Researcher: The surface this binder covers on its target, a putative bacterial acyl carrier protein, is mostly helical, with exposed hydrophobic side chains in the middle and charged residues around them. The binder is a 74-residue minibinder.

The target sequence is: MELHERLEALFREVFDDERLVLTDETTARDISKWDSLAHINLMFSLEQAFGVRFKGNELADMKNIGELKAFLQAQQLR

The starting binder is: SEAVLRAMSPEEHRALFERKFEEVVEILAPVSPRDEAERFKATLRREAGKLSPLGAAKLILRIYEMAEEHARQQ

Structure prediction before any mutation:
């Protein structure tokens, strides 16, 4: 399954919203349920699904889904 | 530390999990709707239940670290 599809499925599960649609320009502000708890759940879910480990505030510093995808792709090449 | 964690018994790992689980809840409760907090707790306990006591302890320590960092950024 390609990266975008994997992220969309993961986000739908974390936010309990099977209709959620991601684009590279999607931001945290576009997702109304993205509160503190969802943020922690999302970090945990991403780390487990992709075998990555966020340092400090990295996820919160990403402007949109496009930046998250670039981060994940860079981690996969390492 | 990893050495400290490896020196603990499975029973001590379970106690650590419960203690840190409560601390995570305390950090997140003021900023979370009640129904979402209950879903997260259920999810976290379900995922921890798939792991050994050591694995569950490692999981909750990571979640605690994330929760602390997130709260510091608020």
């Amino acid at each position: 399954m390609e990266l975008h599809e994997r992220l969309e499925a993961l986000f739908r599960e974390v936010f309990d919203d099977e209709r959620l649609v991601l684009t590279d320009e999607t931001t945290a502000r576009d997702i109304s349920k993205w509160d503190s708890l969802a943020h922690i759940n999302l970090m945990f879910s991403l780390e487990q699904a992709f075998g990555v480990r966020f340092k400090g505030n990295e996820l919160a510093d990403m402007k949109n889904i496009g930046e998250l995808k670039a981060f994940l792709q860079a981690q996969q090449l390492r | 530390s990893e050495a400290v964690l490896r020196a603990m018994s499975p029973e001590e790992h379970r106690a650590l999990f419960e203690r840190k689980f409560e601390e995570v809840v305390e950090i997140l409760a003021p900023v979370s709707p009640r129904d979402e907090a209950e879903r997260f707790k259920a999810t976290l306990r379900r995922e921890a239940g798939k792991l050994s006591p050591l694995g569950a302890a490692k999981l909750i320590l990571r979640i605690y670290e994330m929760a602390e960092e997130h709260a510091r950024q608020q």

How do the two fit together?

Modeller: Mainly through binder helices 3 and 4, which lie across the target's Leu37, Ile40, Asn41, Met43 and Phe44. Every structure and binding effect here is computed rather than measured. Each mutant is made from, and compared with, the best design so far, called the reference.

Researcher: Binder Arg62, in helix 4, forms a salt bridge with target Glu47, hydrogen-bonds to the Phe54 backbone and rests against Arg53 despite their like charges. How does R62T compare with the reference in affinity?

Modeller: It is predicted to fall short. No reliable bound structure emerges, so its contacts are unknown. Threonine is short and uncharged, and presumably cannot replace arginine's polar links.

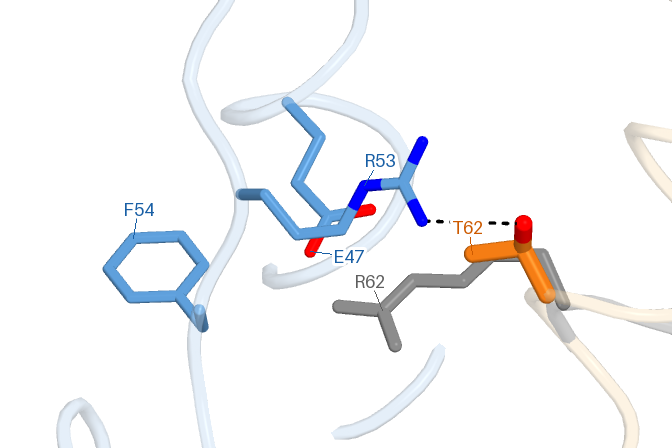
R62T is shown with the old side chain in gray, the new one in orange, and target Glu47, Arg53 and Phe54 in blue. In every panel, a dashed line is a polar contact in that particular model; only those that persist from model to model count as bonds in the text.

Researcher: Binder Leu44, in helix 3, has no steady contact with the target. Any binding penalty from L44T?

Modeller: None; the prediction is a bonus, and this mutant becomes the reference. Thr44 hydrogen-bonds to target Asn41, and binder Arg39 gains a salt bridge with target Asp35, though binder His70 loses its bond to target Ser36. A small hydroxyl side chain probably suits the polar amide on this otherwise greasy face.

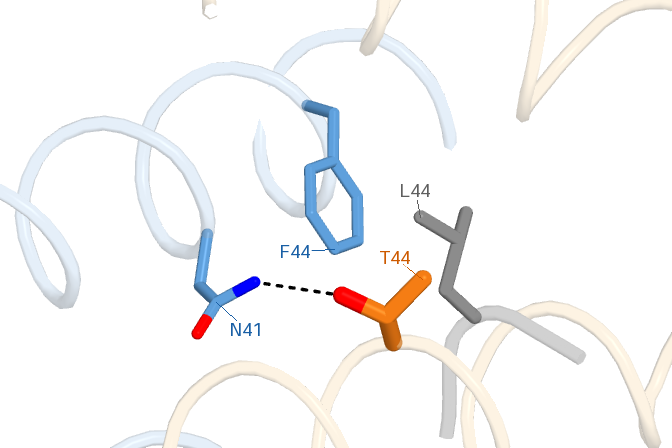
L44T is shown with target Asn41 and Phe44.

Researcher: In helix 3, binder Thr43 leans on target Asn41, while binder Arg46 holds target Glu13 by a salt bridge and a backbone hydrogen bond. Is T43Q/R46A likely to make the binder stickier?

Modeller: No, it is predicted to be far less sticky. Gln43 hydrogen-bonds to target Asn41, but Ala46 makes no lasting contact. Losing arginine's grip is a plausible cause, though the two mutations are not separated.

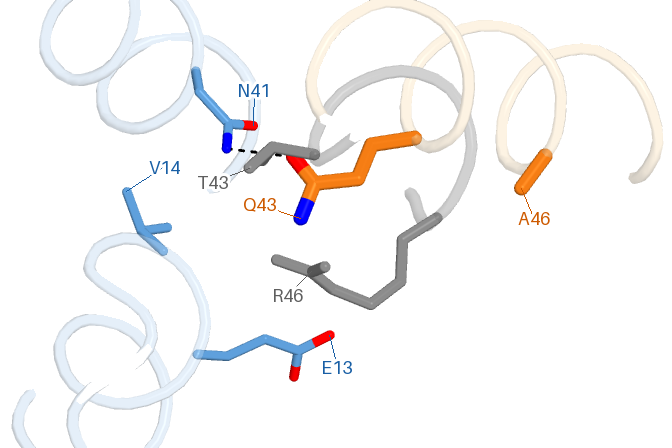
T43Q/R46A is shown with target Glu13, Val14 and Asn41.

Researcher: Binder Glu36, in helix 3, touches target Leu37 and the like-charged Asp35, and binder Leu51, in a loop, grazes target Gln48. Is E36Q/L51M a gain-of-affinity change?

Modeller: No, it reduces predicted affinity. Gln36 stays against target Asp35 and bonds to the Lys33 backbone, while Met51 still only grazes Gln48. Removing a repulsion sounds helpful, but binder Arg39 switches its salt bridge from target Asp35 to Asp16, which may be a poor trade.

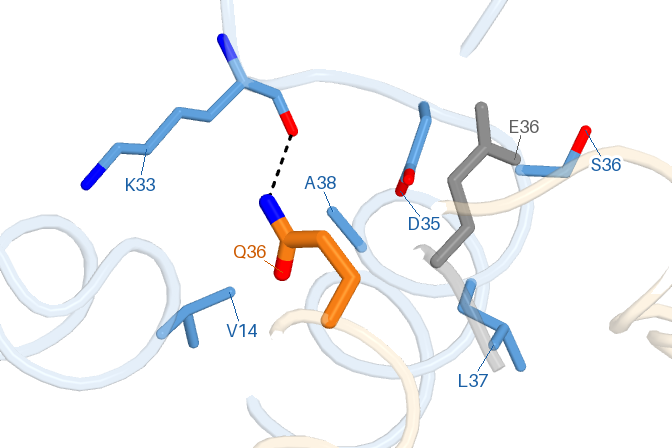
E36Q is shown with nearby target residues, including Lys33, Asp35 and Leu37.

Researcher: Binder Phe40, in helix 3, covers target Leu37, Ile40 and Asn41, and binder Arg62 holds target Glu47 and Phe54. What happens to binding with F40R/R62Q?

Modeller: Modelled binding deteriorates sharply, and the binder cannot be placed with confidence. Putting a charge against hydrophobic side chains and removing a salt bridge could both hurt; their shares are unknown.

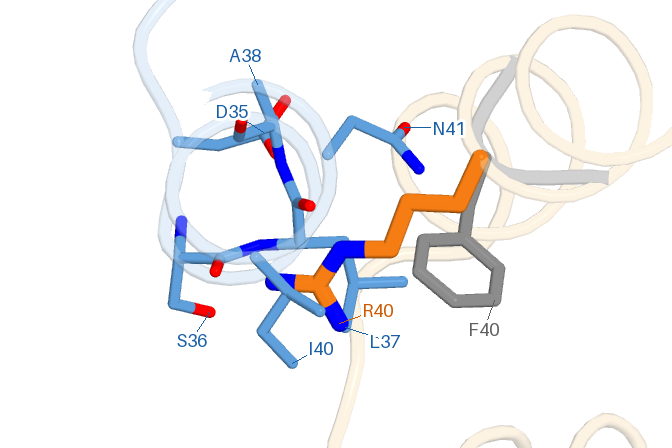
F40R, laid onto the reference pose, is shown with target residues including Leu37, Ile40 and Asn41.

Researcher: Take binder Glu36 again, beside target Asp35 and Leu37. How does E36M alter the interaction?

Modeller: The computed interaction is diminished. Met36 contacts target Lys33 and Ala38, binder Arg39 again swaps target Asp35 for Asp16, and binder Lys50 loses its salt bridge with target Glu13. Since both replacements come with that swap, glutamate may help to orient Arg39.

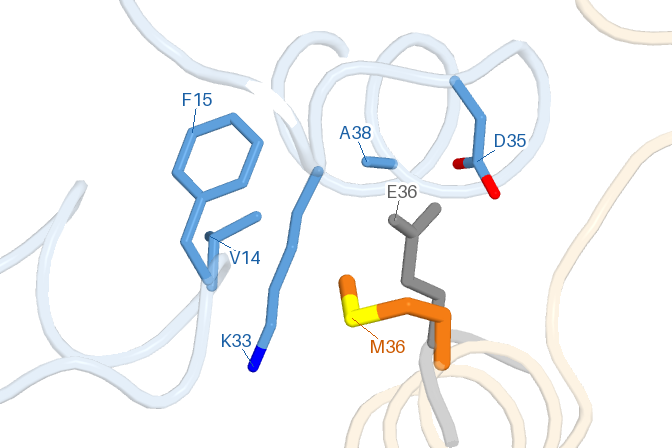
E36M, with the old binder laid onto the new pose, is shown with target residues including Lys33, Asp35 and Ala38.

Researcher: Binder Asp35, in helix 3, has no steady target contact, and binder His70, in helix 4, lies against target Ser36 and Ile40. How does D35E/H70R compare with the reference?

Modeller: It outperforms it by a wide predicted margin, and both mutations carry forward. Arg70 hydrogen-bonds to target Ser36, while Glu35 finds no partner. Elsewhere, binder Arg39 gains contact with target Lys33, and binder Arg62 with target Phe44. Arginine's reach may suit the serine, but this pair alone cannot assign credit.

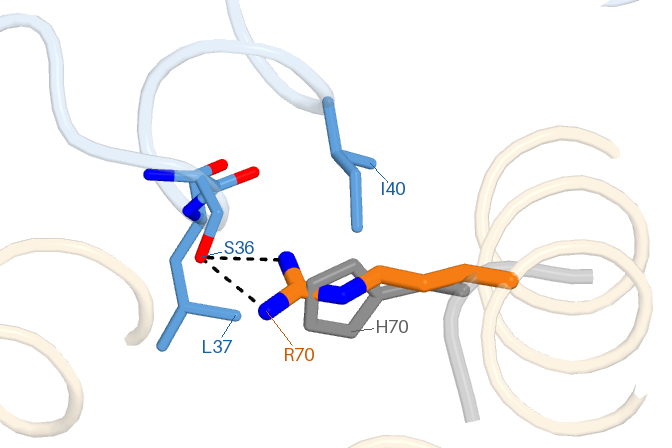
H70R is shown with target Ser36, Leu37 and Ile40.

Researcher: Binder Arg62 now touches target Phe44 as well as Glu47, Arg53 and Phe54. Further along helix 4, Glu69 brushes target Gly56. Any binding penalty from R62M/E69Q?

Modeller: Yes, a large predicted penalty, with no dependable bound structure. Methionine is long but offers neither arginine's charge nor its hydrogen-bond donors. E69Q may contribute, yet the result fits the other losses seen when Arg62 is replaced.

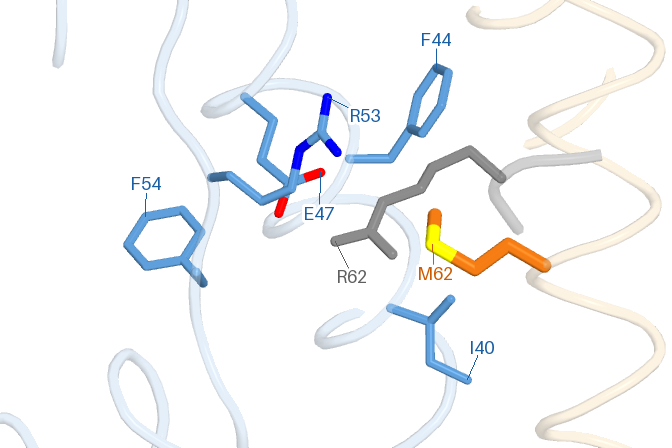
R62M is shown with target Ile40, Phe44, Glu47, Arg53 and Phe54.

Researcher: Binder Arg70 hydrogen-bonds to target Ser36. Is R70H, with binder Glu35 kept, likely to make the binder stickier?

Modeller: No, the expectation is much less sticky. His70 rests on target Ile40 without the serine bond, and binder Leu28 and Arg39 lose touch with target Ile40 and Lys33, respectively. This isolates position 70 and suggests that arginine drives the gain from D35E/H70R.

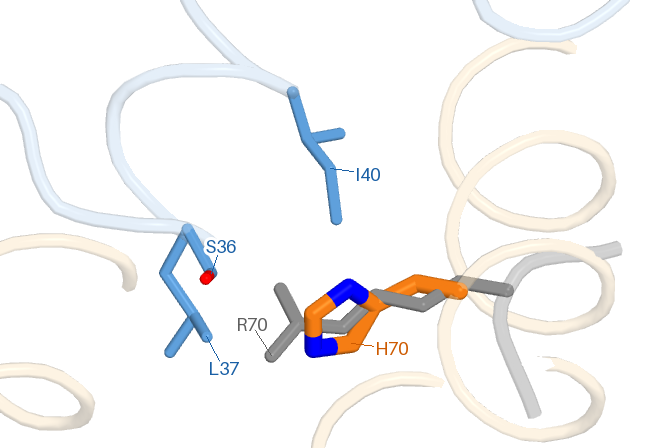
R70H is shown with target Ser36, Leu37 and Ile40.

Researcher: The binder's own Glu47, in helix 3, hydrogen-bonds to target Ser45, and its loop residue Leu51 now has no steady contact. Is E47M/L51K a gain-of-affinity change?

Modeller: Yes, predicted affinity improves, making this the reference. Met47 settles against target Asn41 and Phe44, and Lys51 also reaches Phe44. Methionine and lysine's hydrocarbon stem probably cover the aromatic ring more fully, though either mutation could account for the gain.

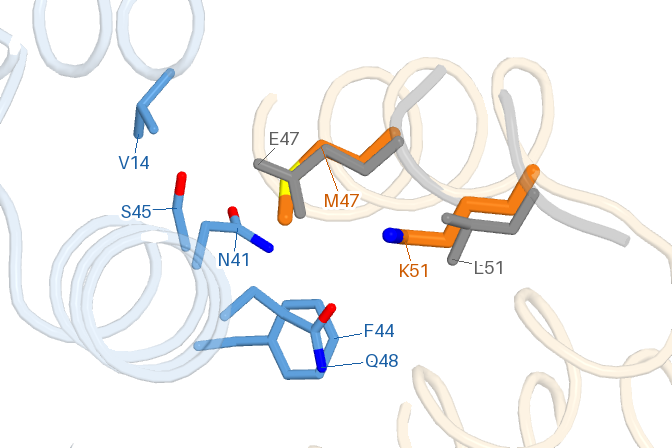
E47M/L51K is shown with target residues including Asn41, Phe44 and Ser45.

Researcher: Binder Thr44 hydrogen-bonds to target Asn41. What happens to binding when the binder carries T44Q?

Modeller: Binding is expected to deteriorate greatly. Gln44 still bonds to Asn41, but binder Lys51 leaves target Phe44, and binder Glu65 loses a salt bridge with target Arg53. The hydrogen bond alone seems insufficient; the longer side chain may disturb the surrounding fit.

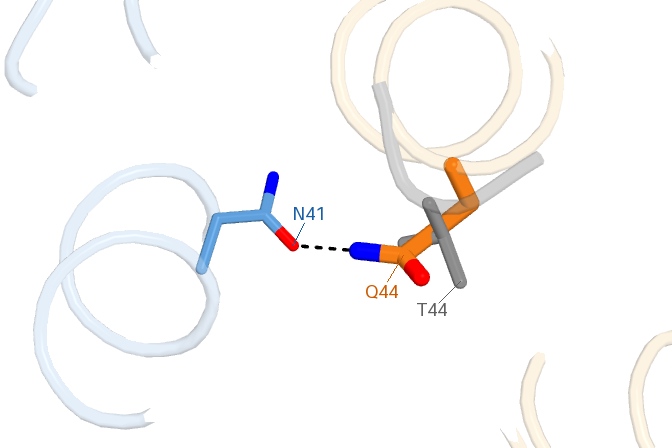
T44Q is shown with target Asn41.

Researcher: In helix 3, binder Glu35 has no steady target partner, and Ala37 only just reaches target Leu37. How does E35D/A37L alter the interaction?

Modeller: It leaves the modelled interaction about the same, so the reference stands. The new leucine sits against target Leu37, binder Asp35 makes no lasting contact, and binder Arg39 leaves target Lys33. Both positions look tolerant, unless their effects cancel.

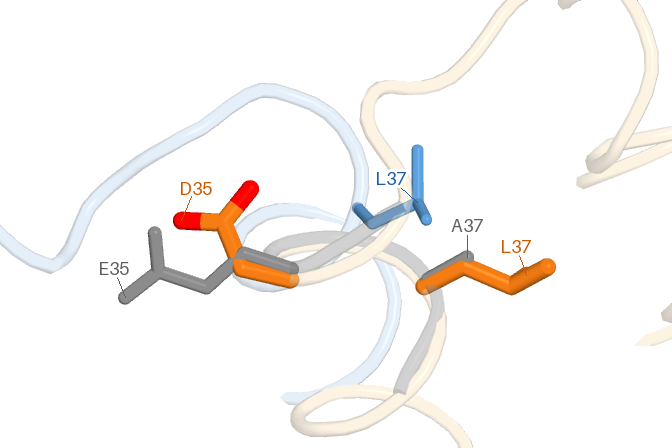
E35D/A37L is shown with target Leu37.

Researcher: Binder Thr44 bonds to target Asn41, and binder Gln73, in helix 4, skims target Asn57. How does T44I/Q73I compare with the reference in affinity?

Modeller: It falls far short in the prediction. Ile44 trades the hydrogen bond for contact with target Phe44, Ile73 still skims Asn57, and binder Arg39 shifts from target Asp35 to Asp16. Q73I may contribute, but a preference for something small and polar at 44 would fit leucine, glutamine and isoleucine alike.

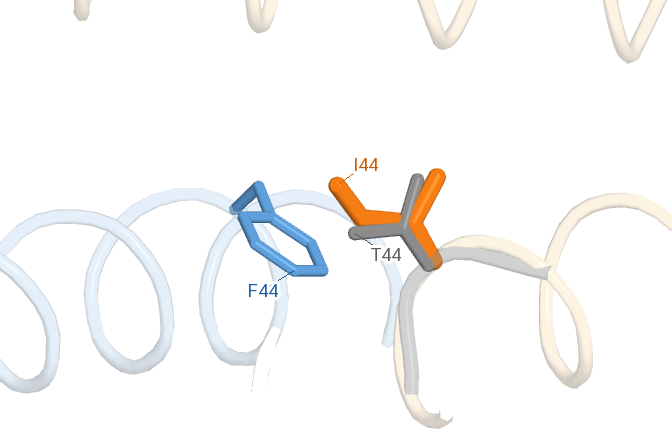
T44I, with the old binder laid onto the new pose, is shown with target Phe44.

Researcher: Binder Ala37 grazes target Leu37, and binder Leu59, in helix 4, lies on target Phe44. Any binding penalty from A37L/L59Q?

Modeller: None is predicted, and no bonus either, so neither mutation is kept. Gln59 still lies on Phe44, suggesting that this contact tolerates a polar side chain. The new leucine meets target Leu37, while binder Leu28 loses it.

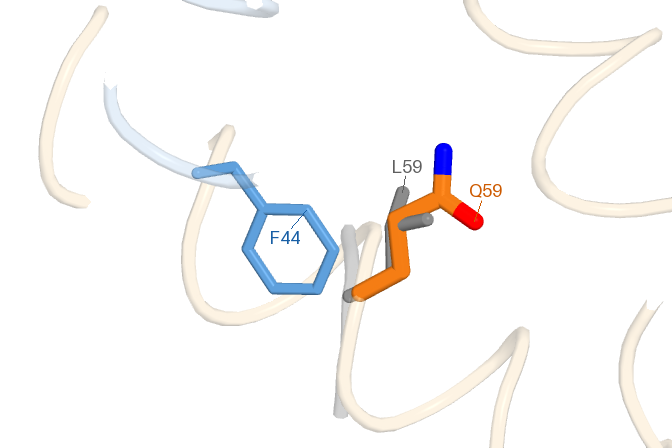
L59Q is shown with target Phe44.

Researcher: With Met47 and Lys51 in the binder, its Arg70 both touches and hydrogen-bonds to target Ser36. Is R70H likely to make this reference stickier?

Modeller: No, predicted binding is about unchanged, and Arg70 stays. His70 again rests on target Ile40 without the serine bond, but now no contacts are lost elsewhere. The added packing around target Phe44 may make the binder less dependent on arginine here, so a mutation's cost can depend on its background.

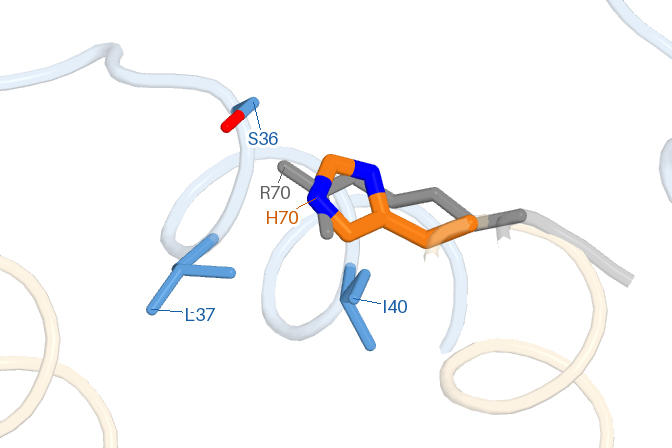
R70H is shown with target Ser36, Leu37 and Ile40.

Researcher: Binder Ala37 makes only glancing contact with target Leu37. Is A37L alone a gain-of-affinity mutation?

Modeller: No, computed affinity is essentially unchanged, and alanine stays. The two leucines meet, but binder Leu28 again loses target Leu37, so one hydrophobic contact probably just replaces another. This also suggests that E35D and L59Q are each close to neutral.

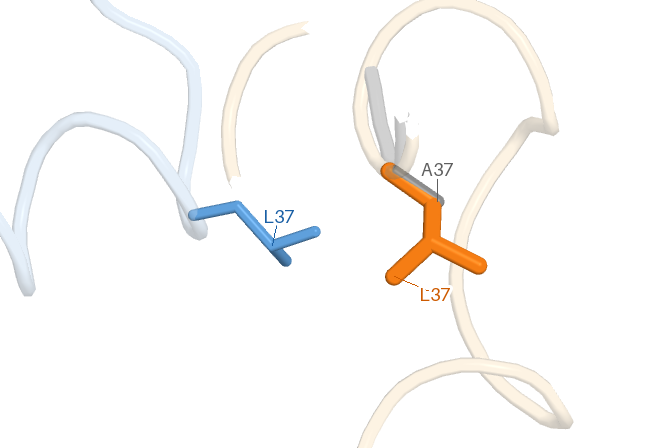
A37L is shown with target Leu37.

Researcher: Binder Arg46 forms a salt bridge with target Glu13, bonds to the Glu13 and Val14 backbones and touches Asp16. Binder Glu65, in helix 4, pairs with target Arg53. What happens to binding with R46L/E65D?

Modeller: Predicted binding deteriorates. Neither new residue keeps a steady contact, and binder Arg70 exchanges its bond to target Ser36 for packing against His39 and Ile40. Leucine cannot make arginine's polar links, and aspartate may be too short to reach Arg53; either could explain the loss.

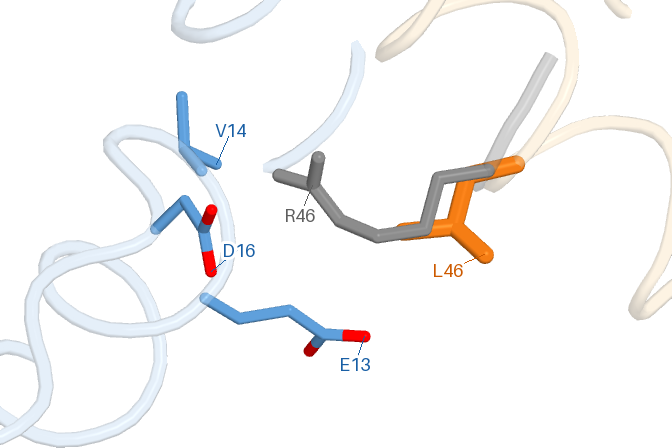
R46L is shown with target Glu13, Val14 and Asp16.

Researcher: Which design ranks best overall?

Modeller: The one carrying D35E/L44T/E47M/L51K/H70R. It is predicted to bind far better than the start, with a confidently modelled interface.

Its sequence is: SEAVLRAMSPEEHRALFERKFEEVVEILAPVSPREEAERFKATTRRMAGKKSPLGAAKLILRIYEMAEERARQQ

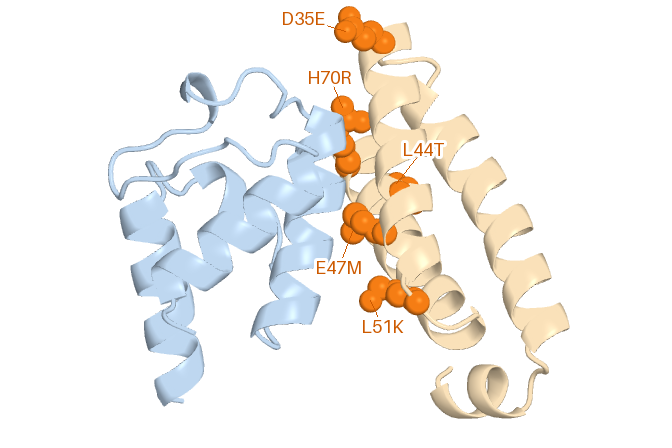
The whole final complex is shown with the target in pale blue, the binder in pale orange and side chains that differ from the start as orange spheres.

Researcher: What does this target want from a binder?

Modeller: The predictions favor hydrophobic cover over target Leu37, Ile40, Met43 and Phe44, supplied by binder Leu28, Phe40, Met47, Ile63 and Met66, with Lys51 and Leu59 also against the aromatic ring. Within that patch, they favor a small hydrogen-bonding threonine at binder position 44, facing target Asn41.

Around the rim, they favor long, complementary charges: above all binder Arg62 for target Glu47 and, on evidence from paired mutations, binder Arg46 for target Glu13 and perhaps Glu65 for target Arg53. Arginine is the safer choice at binder position 70, facing target Ser36, though its advantage depends on the background.

They disfavor removing the arginines at 46 and 62, enlarging residue 44 and, less certainly, putting a charge at 40. They also disfavor neutralizing binder Glu36 merely because it lies near a like charge. Binder positions 35, 37 and 59 appear to tolerate the replacements tried, without gaining from them.